The starting design is a 69-residue minibinder, two helices preceded by a loop, modelled against bacterial ribosome-binding factor A.

Target sequence: MESKRQQKFARVIQKDLGEYFQREANHLIPNSMITVTKVRATPDLGMVRVFLSFFNVPNTAEAIKSIKARASEIRYLLGKKIKDQVKSVPQLEFFVDDTNEYVDKMDKLFGEINNKDQE

Starting binder: GKPVEDMTEEDLAEDERQLQRHLFKLEAKAAKKMLDQILAQHPGMDPERRAKIEATFNERIADLLAAAQ

Structure prediction before any mutation:
């Protein structure tokens, strides 16, 4: 069971990473939306597991691979934003969250429209 | 304020609701941005299909903003 400190730490990370992905999704993966749905911190707060839902990406496996390849850059930018909220900036590990029903609903509906309105 | 590592149990409990509200608003903003992008990229979209997409995104946005209250 996570401590209250782990939960707060994770929510601070979720807030700033969520803001980052809200701004940068198009640059990272064109025409995409990237949502941070969950963050889990280790007890020592040295690492966080970041769960991402992807909307409108060609391939989820390639999307997460692309994000993982940028993990150090993302951590650096995150560190600049949170340096006054935490003593130590955590390492980031990224995972796909494929359980987001609302993202699935949007993606399915958009896929149907895109197939019919293509051209 | 103080770093999360130095917060007391009382400190930790006080801010949770505000942070959760911020997270809901952030998700609503992202959904709105995505809707605007879809509509801009598909100007010839069938009006009934456009309406379905708008309704789906706007329903989610409304749910998120209500949760942020």
């Amino acid at each position: 069971m996570e401590s209250k400190r782990q939960q707060k730490f994770a929510r601070v990370i979720q807030k700033d990473l969520g803001e980052y992905f809200q701004r940068e999704a198009n640059h990272l993966i064109p025409n995409s939306m990237i949502t941070v749905t969950k963050v889990r911190a280790t007890p020592d707060l040295g690492m966080v597991r970041v769960f991402l839902s992807f909307f409108n990406v060609p391939n989820t496996a390639e999307a997460i691979k692309s994000i993982k390849a940028r993990a150090s850059e993302i951590r650096y930018l995150l560190g600049k934003k949170i340096k006054d909220q935490v003593k130590s900036v955590p390492q980031l590990e990224f995972f796909v969250d494929d359980t987001n029903e609302y993202v699935d609903k949007m993606d399915k509906l958009f896929g149907e429209i895109n197939n019919k309105d293509q051209e | 304020g103080k770093p999360v590592e130095d917060m007391t149990e009382e400190d930790l409990a006080e801010d949770e609701r505000q942070l959760q509200r911020h997270l809901f608003k952030l998700e609503a903003k992202a959904a709105k941005k995505m809707l605007d992008q879809i509509l801009a990229q598909h100007p010839g979209m069938d009006p009934e299909r456009r309406a379905k997409i708008e309704a789906t995104f706007n329903e989610r946005i409304a749910d998120l903003l209500a949760a942020a209250q």

The binder's opening loop lies against target R5, K8, V86 and K87. Its first helix follows a charged target helix past R11, K15 and E19, then reaches hydrophobic target residues M33 and F55. Its second helix rests on the target helix carrying Y102, M106, L109 and I113.

All structures and binding outcomes here come from computation, not experiment. Each design is compared with the reference, the best binder so far, and swaps always name binder residues.

The first design is E5D/E9Y. In the opening loop, E5 packs against target V86 and K87 and hydrogen-bonds to target R5 and the backbone of K87 and S88. Binder E9, in the first helix, grazes target K4. The pair is predicted to destabilize the complex. The variant cannot be placed reliably on the target, so there are no new contacts to explain why.

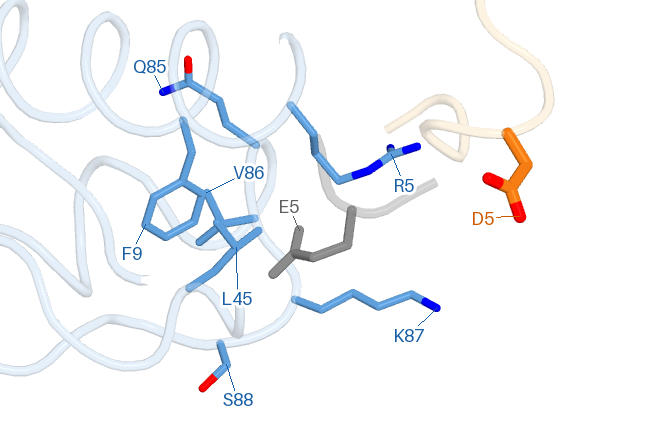
E5D overlaid on the starting pose near target R5, V86, K87 and S88, with the old side chain gray, the new one orange and target residues blue. Throughout, dashed lines are the polar contacts of just the one model drawn; some don't hold up in repeat predictions, and the text doesn't count them.

A30G/E48A changes both helices. A30 sits lightly against target Q22 and M33, while E48 has no lasting contact. This design is predicted to bind far better and becomes the reference. Neither new residue gains a partner, but the binder shifts: its P3 leaves target V86 and K87, and its V4 and M7 engage target K4. Losing the methyl at position 30 may let the helix settle differently, though E48A could also contribute.

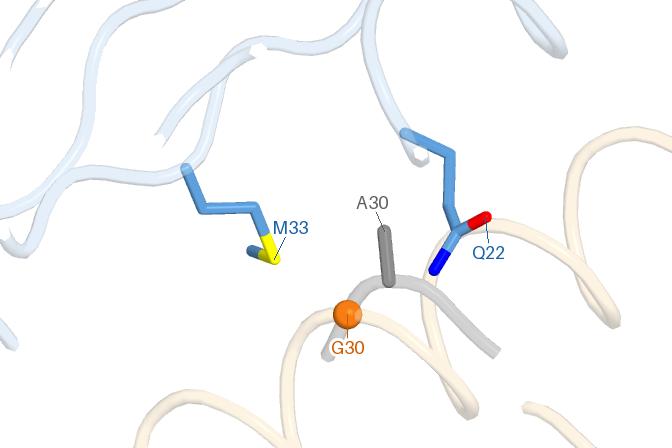
A30G beside target Q22 and M33.

Next comes L26M/A31F, in the first helix. L26 rests on target G18, E19 and Q22, and A31 just reaches target M33. Predicted binding is about the same, so the reference stays. M26 keeps leucine's partners, F31 spreads across target M33, F55 and M106, and binder E27 also meets M33. The added contacts bring no net gain, possibly because the swaps offset each other.

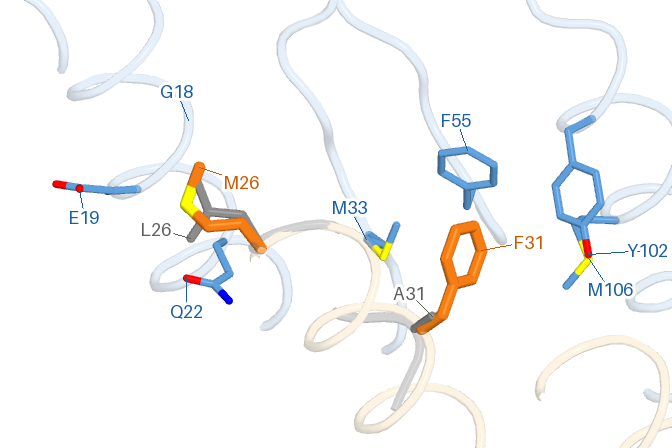
L26M/A31F with target G18, E19, Q22, M33, F55 and M106.

D15N/E16D alters two acids in the first helix. D15 forms salt bridges with target K8 and R11, and E16 forms another with R11. The result is predicted to bind worse. D16 retains its bridge, but neutral N15 loses both and only brushes target R11. Lost charge pairing at position 15 is the likeliest cause.

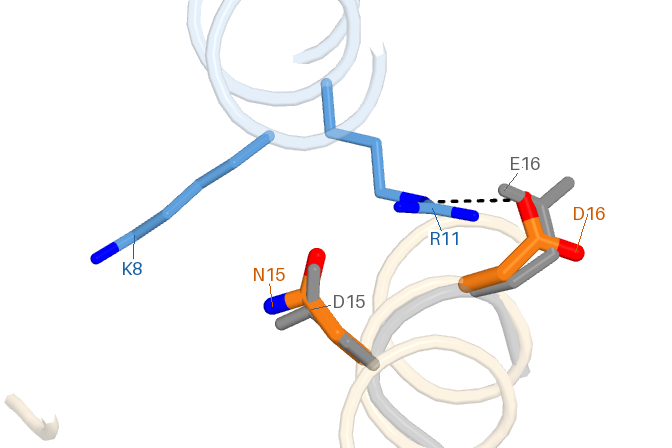
D15N/E16D facing target K8 and R11.

In A31V/H42K, the alanine that skims target M33 changes along with H42, a residue between the helices that touches target I113 and hydrogen-bonds to target D117. These swaps are predicted to stabilize the complex, and both carry forward. V31 now packs against target M33, and K42 lies on target I113 and D117. Fuller hydrophobic packing or a positive charge near the aspartate could each help.

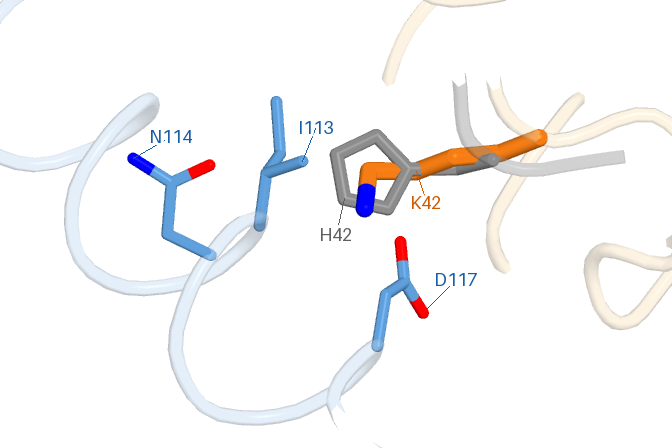
H42K near target I113, N114 and D117.

V4Q/L12D replaces two hydrophobic residues near the binder's N-terminus. V4 lies against target K4, R5 and K8, while L12 touches target K4 and hydrogen-bonds through its backbone to target R11. Predicted stability hardly changes, and neither swap is kept. Q4 has no regular partner and binder D15 loses target K8, but D12 gains a salt bridge to target R11, which may compensate.

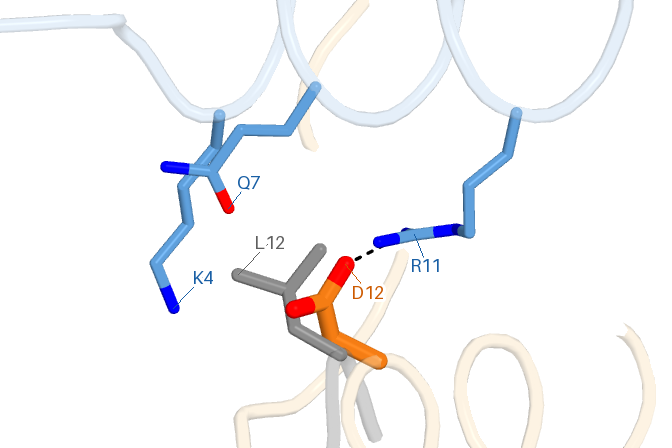
L12D with target K4, Q7 and R11.

L23F/F57L exchanges side chain types between the helices. L23 contacts target Q14, and F57 sits against target M106, L109 and F110. The design is predicted to bind far worse. F23 adds target K15, G18 and V36, but L57 no longer reaches target F110, and binder E27 loses target T35. The new ring may crowd the first helix, while leucine may underfill the hydrophobic patch.

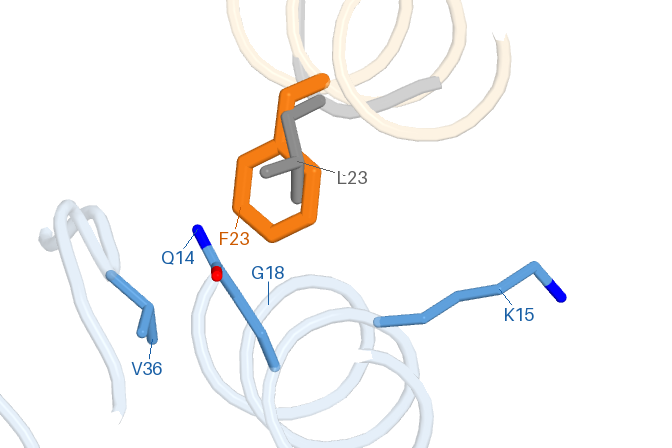
L23F among target Q14, K15, G18 and V36.

The next design is V31F/R49L. V31 touches target M33, while R49, in the second helix, meets target K116 and hydrogen-bonds to the backbone of target E112. The pair is predicted to bind better and gives a new reference. F31 spans target M33, F55 and M106, L49 only grazes target L109 and E112, and binder K52 gains L109. The ring plausibly helps, but it made the same contacts without a gain alongside L26M, so removing the arginine may matter too.

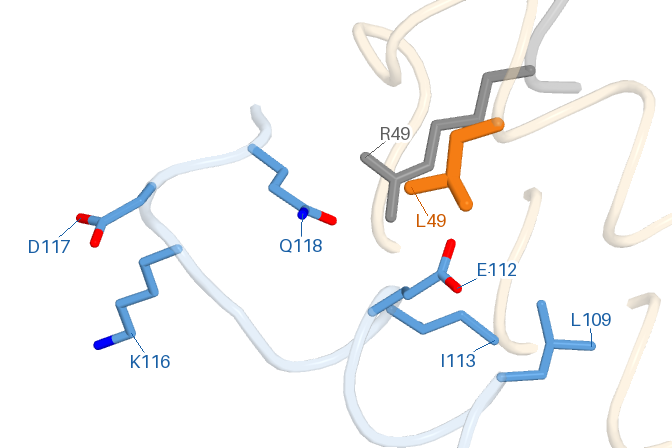
R49L near target L109, E112, I113 and K116.

F31Y/R60I adds a hydroxyl to the ring on target M33, F55 and M106, and replaces a second-helix arginine lying against target Y102. Together they are predicted to destabilize the complex. Y31 keeps the ring's partners and I60 adds target M106, but binder E27 loses target M33 and binder F57 loses target F110. A polar hydroxyl may disturb this hydrophobic cluster, although R60I could also be responsible.

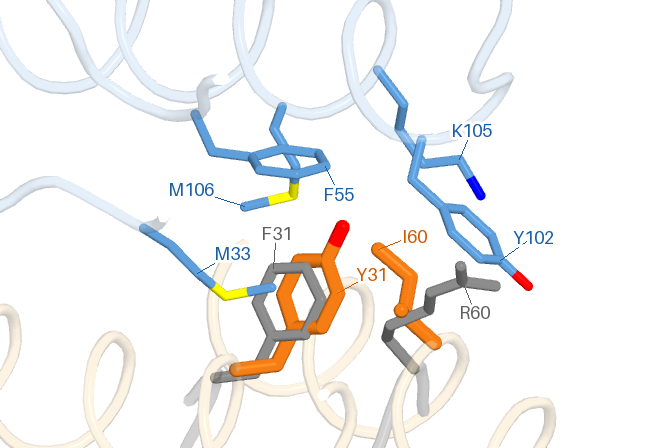
F31Y/R60I with target M33, F55, Y102 and M106.

E16K/L23I reverses the charge of an acid paired with target R11 and reshapes the leucine on target Q14. Binding is predicted to be much the same, leaving the reference in place. K16 still lies against target R11 without the salt bridge, and I23 makes only glancing contact with target Q14 and V36. The bridge from position 16 therefore seems dispensable.

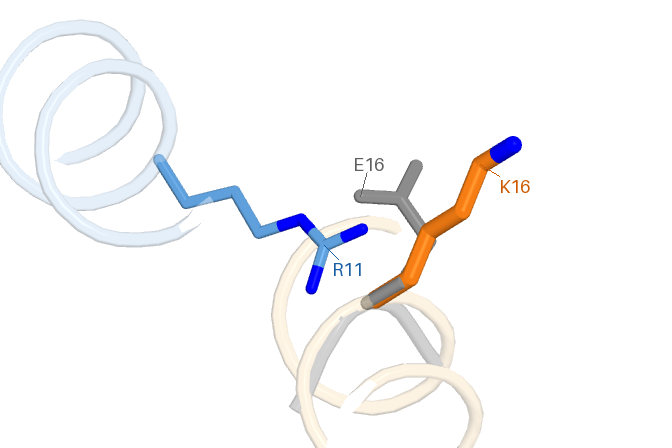
E16K beside target R11.

With F31Y/F57Y, two rings gain hydroxyls. F31 covers target M33, F55 and M106, and F57 covers target M106, L109 and F110. The swaps are predicted to destabilize the complex greatly. Y31 holds its contacts, but Y57 loses target F110 and binder E27 again leaves target M33. Burying a hydroxyl without a hydrogen-bond partner is costly, which could explain why both designs with Y31 fall behind.

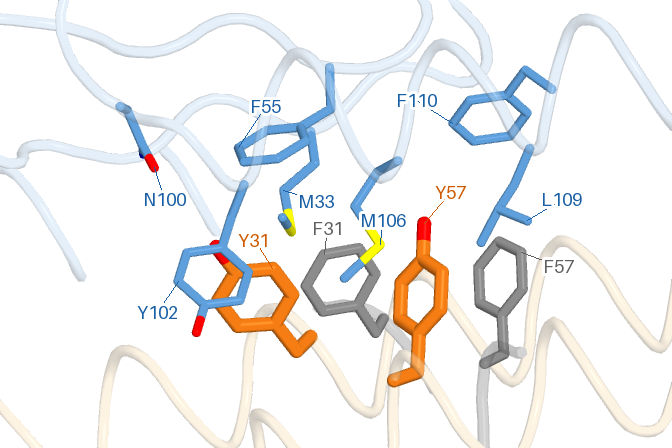
F31Y/F57Y among target M33, F55, M106, L109 and F110.

G30A/F31A restores two starting alanines. G30 lies lightly on target Q22 and M33, next to F31 on target M33, F55 and M106. This design is predicted to bind far worse. A31 only skims target M33 and Y102, and A30 adds a faint contact with target T35. Binder P3 also returns to target V86 and K87, as in the starting pose. The cost may combine lost aromatic packing with a reversal of the earlier shift.

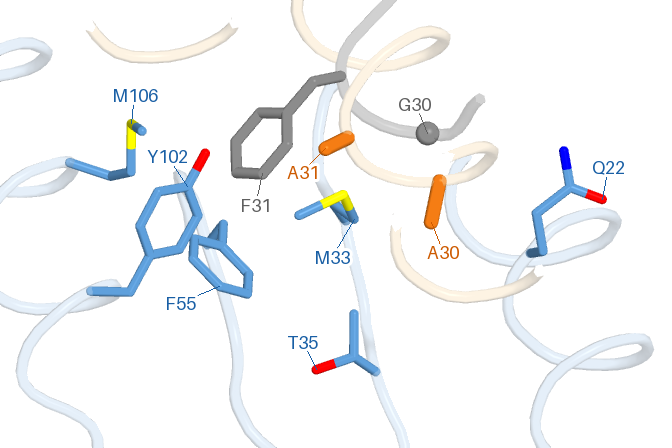
G30A/F31A with target Q22, M33, T35, F55 and M106.

V4E/H22N changes the loop valine on target K4, R5 and K8, and a first-helix histidine that touches target K15 and hydrogen-bonds to target E19. A large destabilization is predicted. E4 keeps only target R5, N22 loses target E19, and binder D15 loses its bridge to target K8. Since V4Q was tolerated alongside L12D, suspicion falls on H22N, though D12 may have masked a cost of losing the valine.

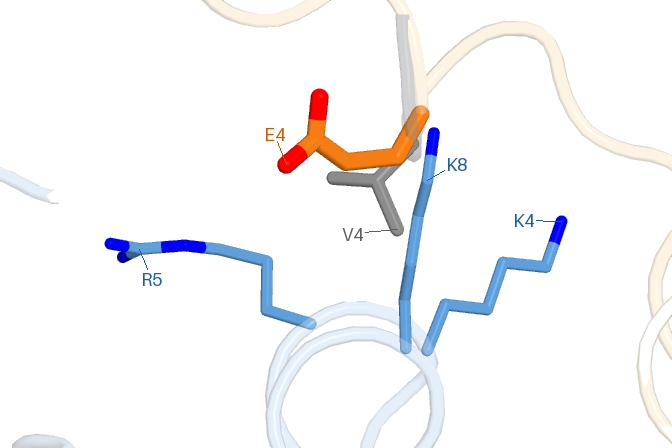
V4E near target K4, R5 and K8.

In M34L/L49K, the first-helix methionine starts out against target S32, M33, F55 and F110, while L49 hardly reaches target L109 and E112. The pair is predicted to leave stability about unchanged and is not kept. L34 trades target M33 and F55 for N56, and K49 hydrogen-bonds to the backbone of target E112. Both sites may be tolerant, or a gain may balance a loss.

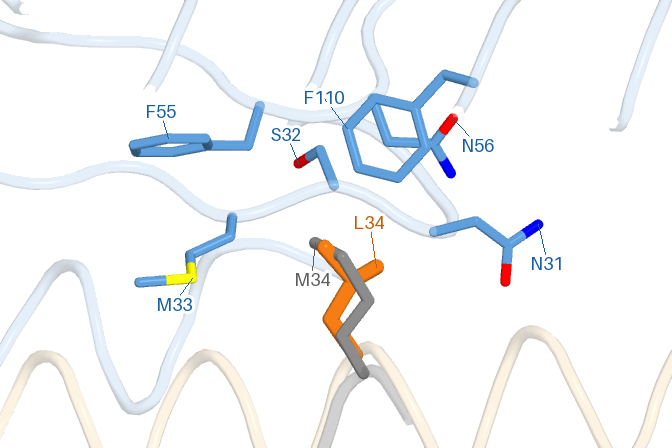
M34L with target S32, M33, F55, N56 and F110.

G30W/L49K pairs that same swap of the lightly engaged leucine with a change to the glycine beside target Q22 and M33. The variant is predicted to bind far worse. W30 takes up target M33, but binder F31 loses it, binder L26 loses target G18, and binder K33 loses its hydrogen bond to target Q22. K49 merely brushes target E112 and D117. L49K was tolerated with M34L, so the likelier cause is tryptophan wedging the helix away.

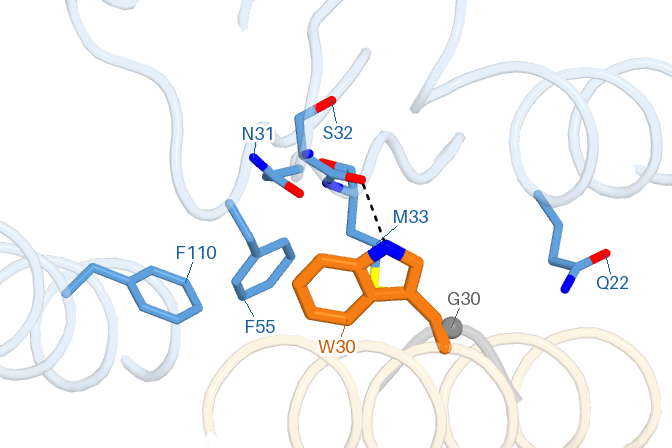
G30W near target Q22, S32, M33 and F55.

E9G/K42R removes a glutamate that grazes target K4 and changes the loop lysine resting on target I113. Predicted binding is essentially level, so the reference stands. G9 makes no sustained contact, while R42 keeps target I113 and adds a salt bridge to target D117. A bridge at the edge of the interface may be worth little because water competes for both charges.

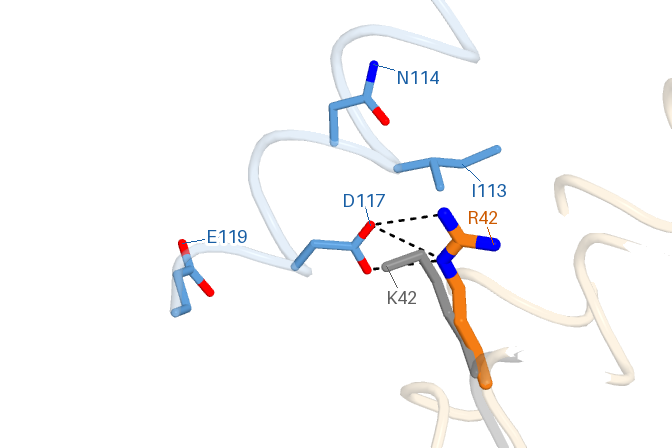
K42R beside target I113, N114 and D117.

The best design overall is the one reached with V31F/R49L. It differs from the start by A30G/A31F/H42K/E48A/R49L and is predicted to bind far better, with a confidently modelled interface.

Final binder: GKPVEDMTEEDLAEDERQLQRHLFKLEAKGFKKMLDQILAQKPGMDPALRAKIEATFNERIADLLAAAQ

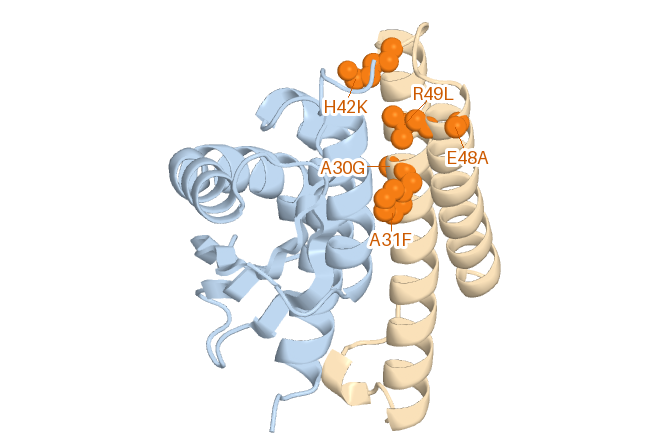
The final complex, with the target pale blue, the binder pale orange and side chains that differ from the start as orange spheres.

The predictions favor a binder that covers the target's hydrophobic patch of M33, F55, M106, L109 and F110, using phenylalanines at binder positions 31 and 57 and a nonpolar side chain at 34. Glycine at 30 appears to let the first helix sit close. Along the target's charged helix, they favor an acid at binder position 15 for target K8 and R11, and histidine at 22 for target E19. Binder positions 16, 42 and 49 look more forgiving.

Because the swaps came in pairs, these assignments are inferences. The predictions argue against bulk at binder position 30, tyrosine at 31 or 57, and a larger residue at 23 combined with a smaller one at 57. They also discourage giving up the polar contacts at 15 and 22, or adding a contact that pushes its neighbors off the target.